Student: The target is a leucine-rich repeat-containing N-terminal plant-type domain-containing protein from Hibiscus trionum, possibly just one domain of it: MANIFLNSALLVIIHFSVSTFSVKSTTILTDQLALLAFKDNIIHDSENVLTTNWSASFPVCNWFGVSCGSKHRRVAALNLTGLQLVGTLPPHLGNLSFLSLLSVRYNRFHGRLKIDKD

The starting antibody Fv is: VH: QVQLQESGPGLVKPSQTLSLTCTVSAYSSSGGVMWNWIRQHPGKGLEWIGYIVSSGNTNYNPSLKSRVTISRDTSKNQFSLKLSSVTAADTAVYYCARLVTGPPSLSWGQGTTLTVSS VL: DIQMTQSPSSLSASVGDRVTITCRASQNIVNNLAWYQQKPGKVPKPLIYSASTLESGVPSRFSGSGSGTDFTLTISSLQPEDVATYFCHQNVPDQSTFGAGTKLELK

Predicted complex (target, then binder):
Amino acid sequence: MANIFLNSALLVIIHFSVSTFSVKSTTILTDQLALLAFKDNIIHDSENVLTTNWSASFPVCNWFGVSCGSKHRRVAALNLTGLQLVGTLPPHLGNLSFLSLLSVRYNRFHGRLKIDKD
Amino acid sequence: QVQLQESGPGLVKPSQTLSLTCTVSAYSSSGGVMWNWIRQHPGKGLEWIGYIVSSGNTNYNPSLKSRVTISRDTSKNQFSLKLSSVTAADTAVYYCARLVTGPPSLSWGQGTTLTVSS
Amino acid sequence: DIQMTQSPSSLSASVGDRVTITCRASQNIVNNLAWYQQKPGKVPKPLIYSASTLESGVPSRFSGSGSGTDFTLTISSLQPEDVATYFCHQNVPDQSTFGAGTKLELK
């Protein structure tokens, strides 16, 4: 395992498969908690984009870079391209069950990338 | 308000490198902004060429990638396009444009016509 | 690579007509779609972002709808000044792509 300091963003296109046998009751609150866990792993947010906007005071679907599906109203896209964020990508991002688009490209994330599908 | 103005030679000979500059005036936030080049061939639609973000990372249209370089000069609030080995097929109106990551909306420059002719 | 299929390529309509223009993305882009108006000899002008949100100063006869892959621009009552070419635009992950455009003319 190598500790690599990355100056470039990682673009990840995640396709989740949801088994009908293992369907669990999840809500927009489940999505909110996953995004707040991601926010907690941001060491530096130089323009205070996530710091000021990502709060329980606002609906998750109105958070910066967050897009929700029109039918299911769950987080479907997260686009944080080019924000110069510093931090790590926690496995909690795997709890975004409806996520189909993810870009953290052109940020300064470091460490191991883990995505928990379970 | 952000204003963008393209400048360049107007006429370039085949096989040469075209070079265009976009001057950005007024306020500019560095986060979540992509600085684009887009072109429009005579009587045709729009073709995205590529962008540069504030960190200096670039992303190019795959069909043009081998010939394109986008760079920026932050001290002059400028970003530039170089397109090598031009042919008559590169004759177009060239636009620079600002794109905000969320919500994604383009602010267009004035456009500059570039003709490739012997 | 996300392809945008815009239809129709051209259409003619009378003042007062309801006009509908569609764009289809080759994969799910959620609501990351914008519409632009380009009048002859002019630069493109933003109309709608995030699929359905009107830009400031855009007349209320313009509306956008759709999510995922299928998107629609509607002009509820066509006016003479709406003669233009209309483009859809997506900017999700790596690449911006435009629809081929719809040229709108008066009858």
């Amino acid at each position: 395992m190598a500790n690599i300091f990355l100056n470039s963003a990682l673009l990840v296109i995640i396709h989740f498969s949801v088994s009908t046998f293992s369907v669990k009751s999840t809500t927009i609150l489940t999505d909110q908690l996953a995004l707040l866990a991601f926010k907690d792993n941001i060491i530096h947010d130089s323009e205070n984009v996530l710091t000021t906007n990502w709060s329980a005071s606002f609906p998750v679907c109105n958070w910066f870079g967050v897009s929700c599906g029109s039918k299911h109203r769950r987080v479907a896209a997260l686009n944080l391209t080019g924000l110069q964020l510093v931090g790590t990508l926690p496995p909690h991002l795997g709890n975004l069950s409806f996520l189909s688009l993810l870009s953290v490209r052109y940020n300064r994330f470091h460490g191991r990338l883990k995505i928990d599908k379970d | 308000q952000v204003q963008l103005q393209e400048s360049g030679p107007g006429l370039v000979k085949p096989s040469q490198t075209l070079s265009l500059t976009c001057t950005v005036s007024a306020y500019s936030s560095s986060g979540g902004v992509m600085w684009n080049w887009i072109r429009q061939h005579p009587g045709k639609g729009l073709e995205w060429i590529g962008y540069i973000v504030s960190s200096g990372n670039t992303n190019y249209n795959p069909s043009l990638k081998s010939r394109v370089t986008i760079s920026r000069d932050t001290s002059k609030n400028q970003f530039s396009l170089k397109l090598s080995s031009v042919t008559a097929a590169d004759t177009a109106v060239y636009y620079c444009a600002r794109l905000v990551t969320g919500p994604p909306s383009l602010s267009w420059g004035q456009g500059t016509t570039l003709t490739v002719s012997s | 690579d996300i392809q945008m299929t815009q239809s129709p390529s051209s259409l003619s309509a009378s003042v007062g007509d309801r006009v509908t223009i569609t764009c289809r993305a080759s994969q799910n882009i959620v609501n990351n779609l914008a519409w632009y108006q380009q009048k002859p000899g002019k630069v493109p002008k933003p109309l709608i972002y995030s699929a359905s949100t009107l830009e400031s100063g855009v007349p209320s006869r313009f509306s956008g709808s759709g999510s995922g892959t299928d998107f629609t621009l509607t002009i509820s009552s066509l006016q003479p000044e709406d003669v233009a070419t209309y483009f859809c635009h997506q900017n999700v992950p790596d690449q911006s792509t435009f629809g081929a455009g719809t040229k709108l003319e008066l009858k």

Tutor: Every structure and binding outcome here is a computed prediction, not a measurement.

Student: Numbering each chain sequentially, what does arginine in place of heavy-chain Thr101, in CDR-H3, do?

Tutor: It is predicted to improve binding. Threonine lies against target Asn79 and hydrogen-bonds to the backbone of target Thr81. Arginine keeps both, reaches target Phe64, and adds hydrogen bonds to Asn79, backbone included. Its length and hydrogen-bond donors probably suit this partly polar patch. This variant becomes the current lead.

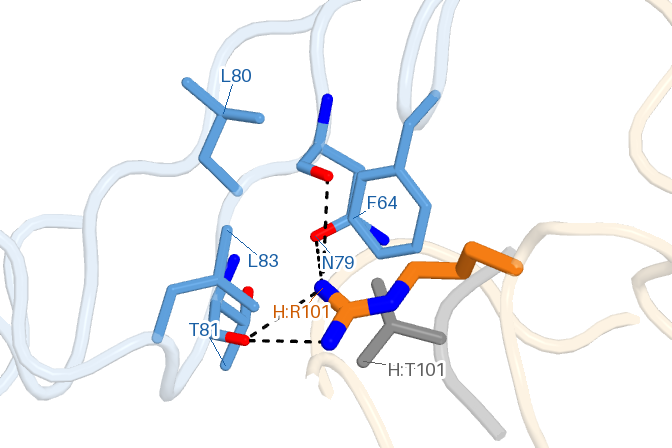
Arginine in place of heavy-chain Thr101 near target Phe64, Asn79 and Thr81, with the old side chain gray, the new one orange and target residues blue. In every panel, a dashed line is a polar contact in that particular model; a bond that most other predictions lack is treated as absent in the text.

Student: What about proline in place of heavy-chain Tyr51, threonine in place of Arg101 and lysine in place of Pro103?

Tutor: Predicted affinity rises, and all these edits carry forward. Position 51, in CDR-H2, gives up target Tyr106, while light-chain Asp94 gains contact and a hydrogen bond with it. Thr101 loses arginine's hydrogen bonds to target Asn79 but keeps the one to Thr81. Neither residue at 103 makes steady contact. Proline may leave room for Asp94, but no edit can be credited separately.

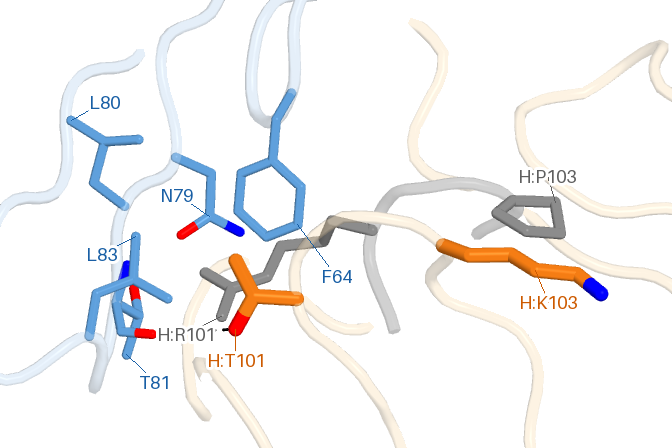
Threonine in place of heavy-chain Arg101 and lysine in place of Pro103, with target Phe64, Asn79 and Thr81.

Student: And tyrosine in place of heavy-chain Pro51, with glutamate in place of Leu99?

Tutor: This is a poorer predicted binder than the current lead. Tyr51 regains target Tyr106 and light-chain Asp94 loses it, suggesting that they compete. Position 99 has no steady target contact either way, though a charge there could disturb CDR-H3.

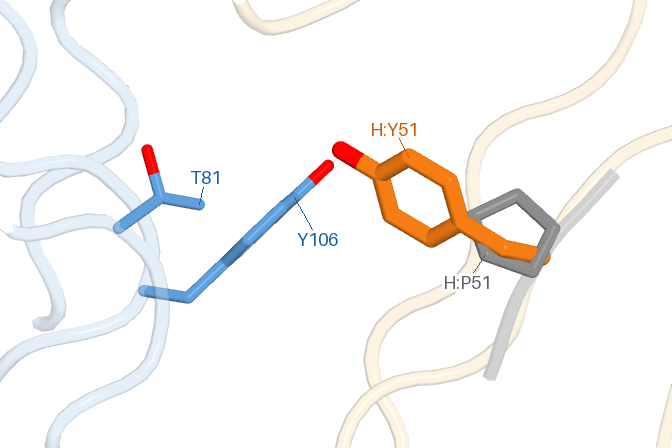
Tyrosine in place of heavy-chain Pro51, with target Thr81 and Tyr106.

Student: How does glutamate in place of light-chain Asp94, in CDR-L3, fare?

Tutor: Predicted affinity falls. Glutamate keeps the salt bridge to target Arg105 and still touches Tyr106, but the hydrogen bond to Tyr106 disappears. The shorter aspartate seems to position its carboxylate for both partners.

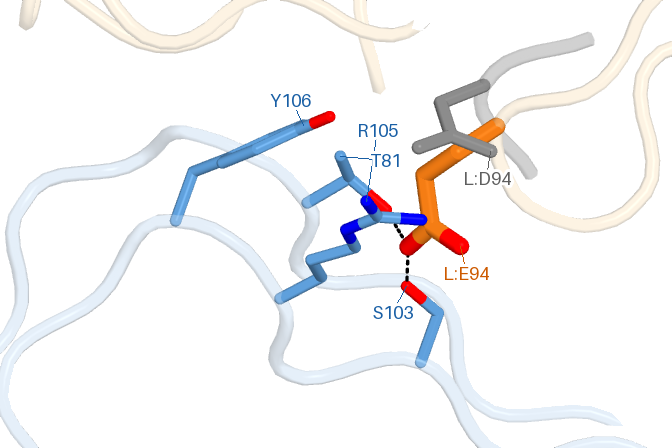
Glutamate in place of light-chain Asp94, with target Arg105 and Tyr106.

Student: Take isoleucine in place of heavy-chain Gly31, glutamine in place of heavy-chain Thr101 and isoleucine in place of light-chain Pro93.

Tutor: Together they are predicted to impair binding greatly. Ile31, in CDR-H1, trades a backbone hydrogen bond to target Glu47 for packing against Glu47, Leu83 and Gln84. Gln101 keeps the bond to target Thr81 but loses Asn79 and Leu80. Ile93 extends beyond proline's partner, target Ser103, to Leu11 and Leu101. Losing those contacts at 101, or proline's rigidity, might outweigh the added packing.

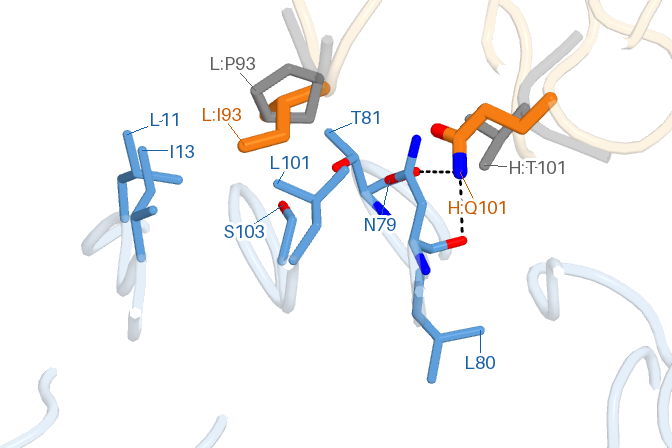
Isoleucine in place of light-chain Pro93 and glutamine in place of heavy-chain Thr101, with target Asn79, Thr81, Leu101 and Ser103.

Student: What happens with arginine in place of heavy-chain Ser30?

Tutor: Predicted binding is essentially unchanged, so the current lead stays. Serine only grazes target Glu47, and arginine merely brushes Glu47 and Gln84 without forming a salt bridge. An opposite charge nearby apparently isn't enough.

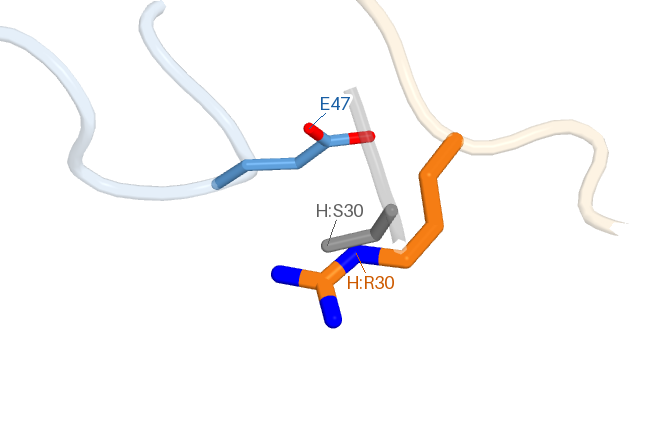
Arginine in place of heavy-chain Ser30 near target Glu47, with the old binder laid onto the new pose.

Student: And glycine in place of heavy-chain Thr101, with isoleucine in place of light-chain Val92?

Tutor: Predicted affinity falls sharply. Glycine loses target Asn79, Leu80 and the hydrogen bond to Thr81, keeping only a faint touch on Phe64, which heavy-chain Val100 now contacts. Ile92 meets target Leu101 just as valine does. The missing side chain at 101 is the likelier cause, though it isn't isolated.

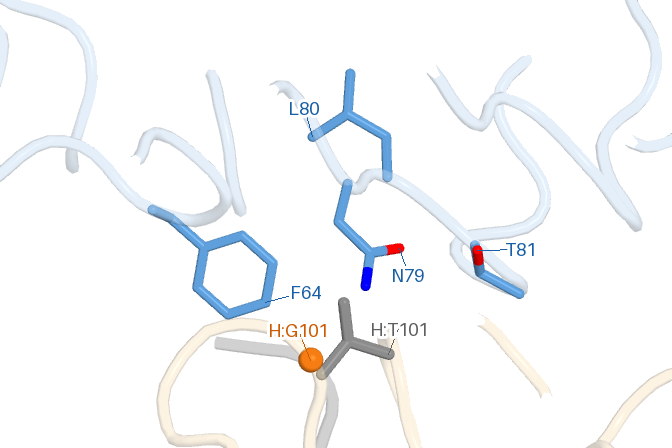
Glycine in place of heavy-chain Thr101, with target Phe64, Asn79, Leu80 and Thr81.

Student: How about lysine in place of heavy-chain Gly102?

Tutor: It makes a much poorer predicted binder. Glycine skims target Phe64 and Gly65, whereas lysine presses against Phe64, and light-chain Asp94 loses its packing with target Tyr106. A charge may be costly to accommodate on this greasy surface.

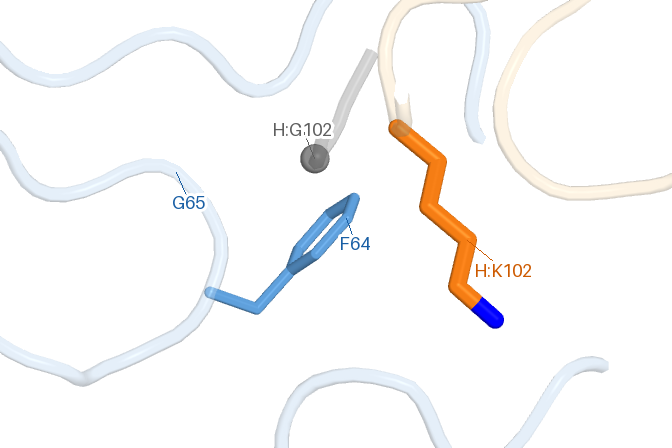
Lysine in place of heavy-chain Gly102, with target Phe64 and Gly65.

Student: What of alanine in place of light-chain Asn32, with phenylalanine in place of Pro93?

Tutor: Predicted affinity stays about level, and neither edit is kept. Alanine drops asparagine's faint contacts with target Ser67, Ala77 and Leu101. Phenylalanine spreads from target Ser103 to Asn79, Leu101 and Leu102, while light-chain Val30 takes over Val92's contact with Leu101. Gains and losses may cancel.

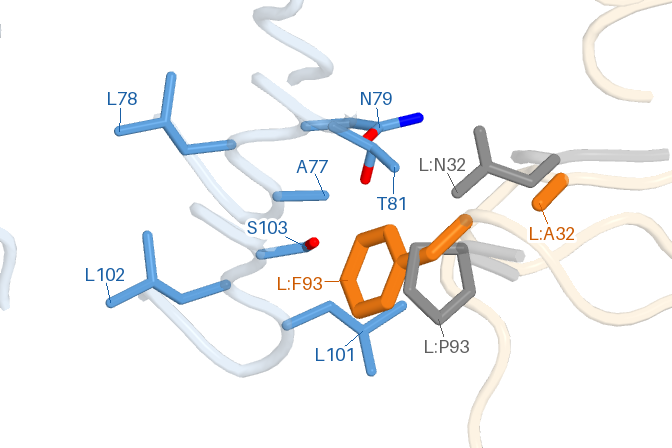
Phenylalanine in place of light-chain Pro93 and alanine in place of Asn32, with target Ala77, Asn79, Leu101 and Ser103.

Student: And isoleucine in place of heavy-chain Gly31, with leucine in place of Gly102?

Tutor: The pair is predicted to improve binding, giving a new current lead. Ile31 again exchanges its backbone hydrogen bond for packing against target Glu47, Leu83 and Gln84, while heavy-chain Ser29 picks up a hydrogen bond to Glu47. Leu102 settles against target Phe64 and Leu83, as heavy-chain Thr101 shifts its packing from Phe64 to Thr81. Covering that hydrophobic patch with uncharged side chains plausibly explains the gain, though their shares are unknown.

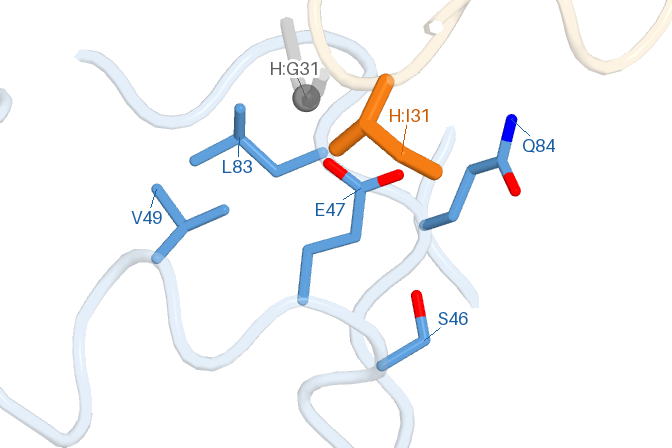
Isoleucine in place of heavy-chain Gly31, with target Glu47, Leu83 and Gln84.

Student: What does serine in place of light-chain Val30, in CDR-L1, do?

Tutor: It is predicted to impair binding. Valine rests against target Ala76 and Ala77, while serine only brushes them and Ser67. A small polar side chain probably covers these methyl groups less well.

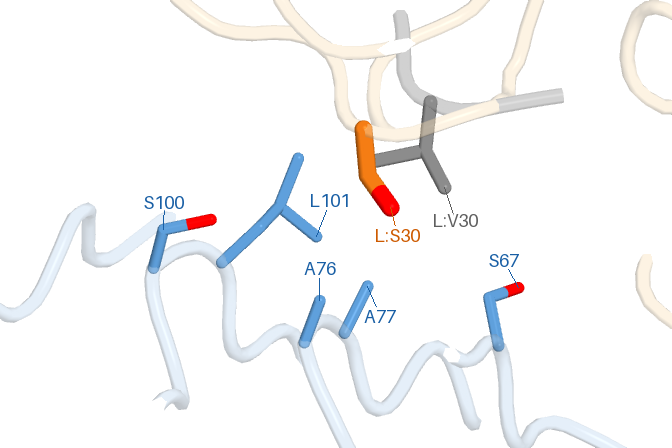
Serine in place of light-chain Val30, with target Ser67, Ala76 and Ala77.

Student: Consider threonine in place of heavy-chain Ser30, tyrosine in place of light-chain Val30 and glutamate in place of light-chain Asp94.

Tutor: Predicted affinity drops steeply. The complex cannot be modelled reliably, so the new contacts are unknown. Ser30 only grazes target Gln84 in the current lead, making the others likelier suspects. Tyrosine may be too bulky for the target alanines, and Glu94 is already unfavorable alone in an earlier variant.

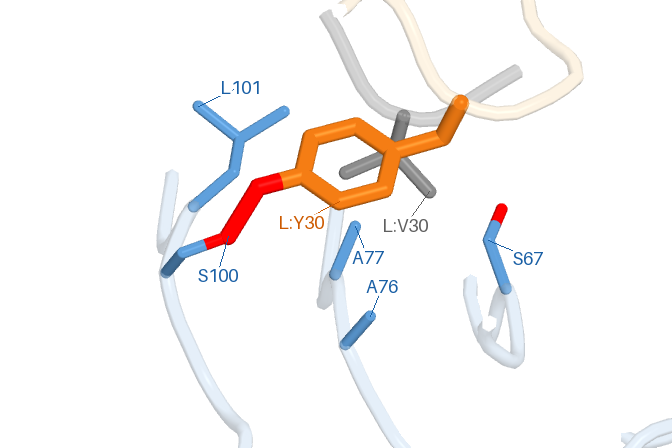
Tyrosine in place of light-chain Val30, with target Ala76 and Ala77.

Student: And tyrosine in place of heavy-chain Ser54, glutamate in place of light-chain Val30 and tyrosine in place of light-chain Pro93?

Tutor: This is a far poorer predicted binder, also without a trustworthy placement. In the current lead, Ser54 lightly touches target Gln84, Val30 covers the target alanines and Pro93 meets target Ser103. A charge against the alanines could hurt, as could the added rings, but contacts cannot settle it.

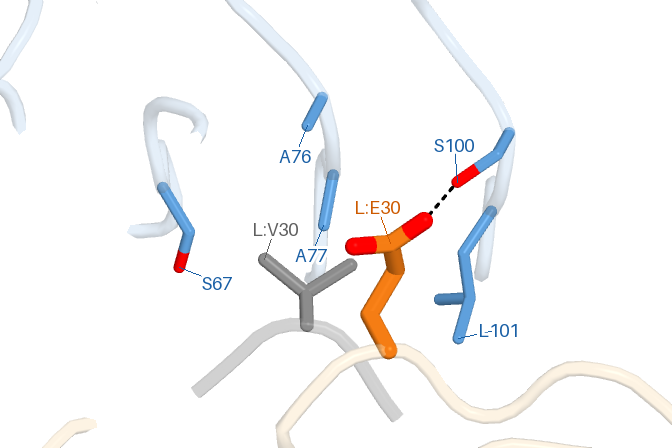
Glutamate in place of light-chain Val30, with target Ala76 and Ala77.

Student: What about arginine in place of heavy-chain Ser30, with aspartate in place of Leu102?

Tutor: Predicted binding suffers badly, and the docking is too uncertain to read contacts. Arg30 alone makes little difference in an earlier variant, so suspicion falls on aspartate, which puts a charge where leucine covers target Phe64 and Leu83.

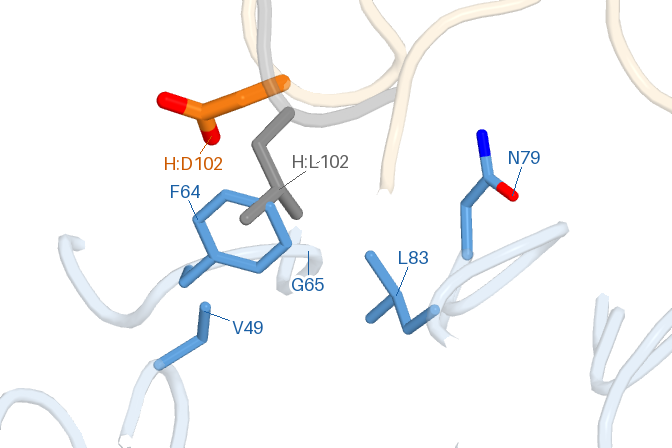
Aspartate in place of heavy-chain Leu102, with target Phe64 and Leu83.

Student: Which design is best overall?

Tutor: The one with heavy-chain Ile31, Pro51, Leu102 and Lys103, with Thr101 restored and the light chain unchanged. It is a far better predicted binder than the start, with a confidently modelled interface: VH: QVQLQESGPGLVKPSQTLSLTCTVSAYSSSIGVMWNWIRQHPGKGLEWIGPIVSSGNTNYNPSLKSRVTISRDTSKNQFSLKLSSVTAADTAVYYCARLVTLKPSLSWGQGTTLTVSS VL: DIQMTQSPSSLSASVGDRVTITCRASQNIVNNLAWYQQKPGKVPKPLIYSASTLESGVPSRFSGSGSGTDFTLTISSLQPEDVATYFCHQNVPDQSTFGAGTKLELK

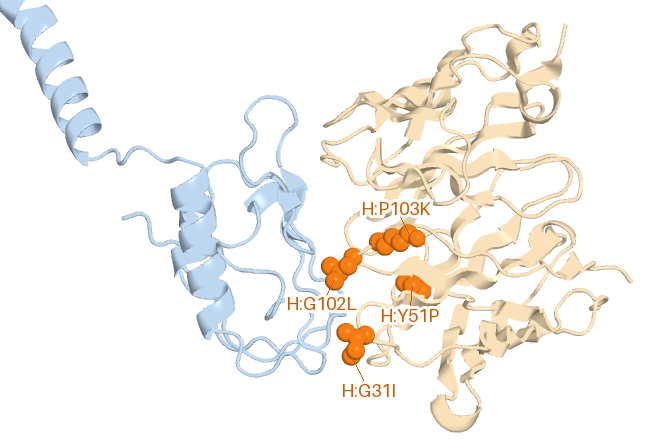
The whole final complex, target pale blue and binder pale orange, with side chains that differ from the start as orange spheres.

Student: So what does this target want from a binder?

Tutor: The predictions favor hydrophobic side chains at heavy-chain 31 and 102, taken together, around target Leu83 and Phe64. Heavy-chain 101 should reach target Asn79 and hydrogen-bond to the Thr81 backbone. Threonine does both, and arginine is the better predicted binder in their only isolated comparison.

They favor a compact nonpolar residue at light-chain 30 against target Ala76 and Ala77, and aspartate at light-chain 94 for target Arg105 and Tyr106, apparently with room left at heavy-chain 51. Though never varied, heavy-chain Val53 and Asn57 also meet target Tyr106, and light-chain Asn28 and Asn31 hydrogen-bond to target Ser100 and Ser67.

They disfavor charge at heavy-chain 102, serine at light-chain 30 and glutamate at light-chain 94. Less certainly, since those edits come in combinations, they argue against glycine or glutamine at heavy-chain 101 and bulk or charge at light-chain 30.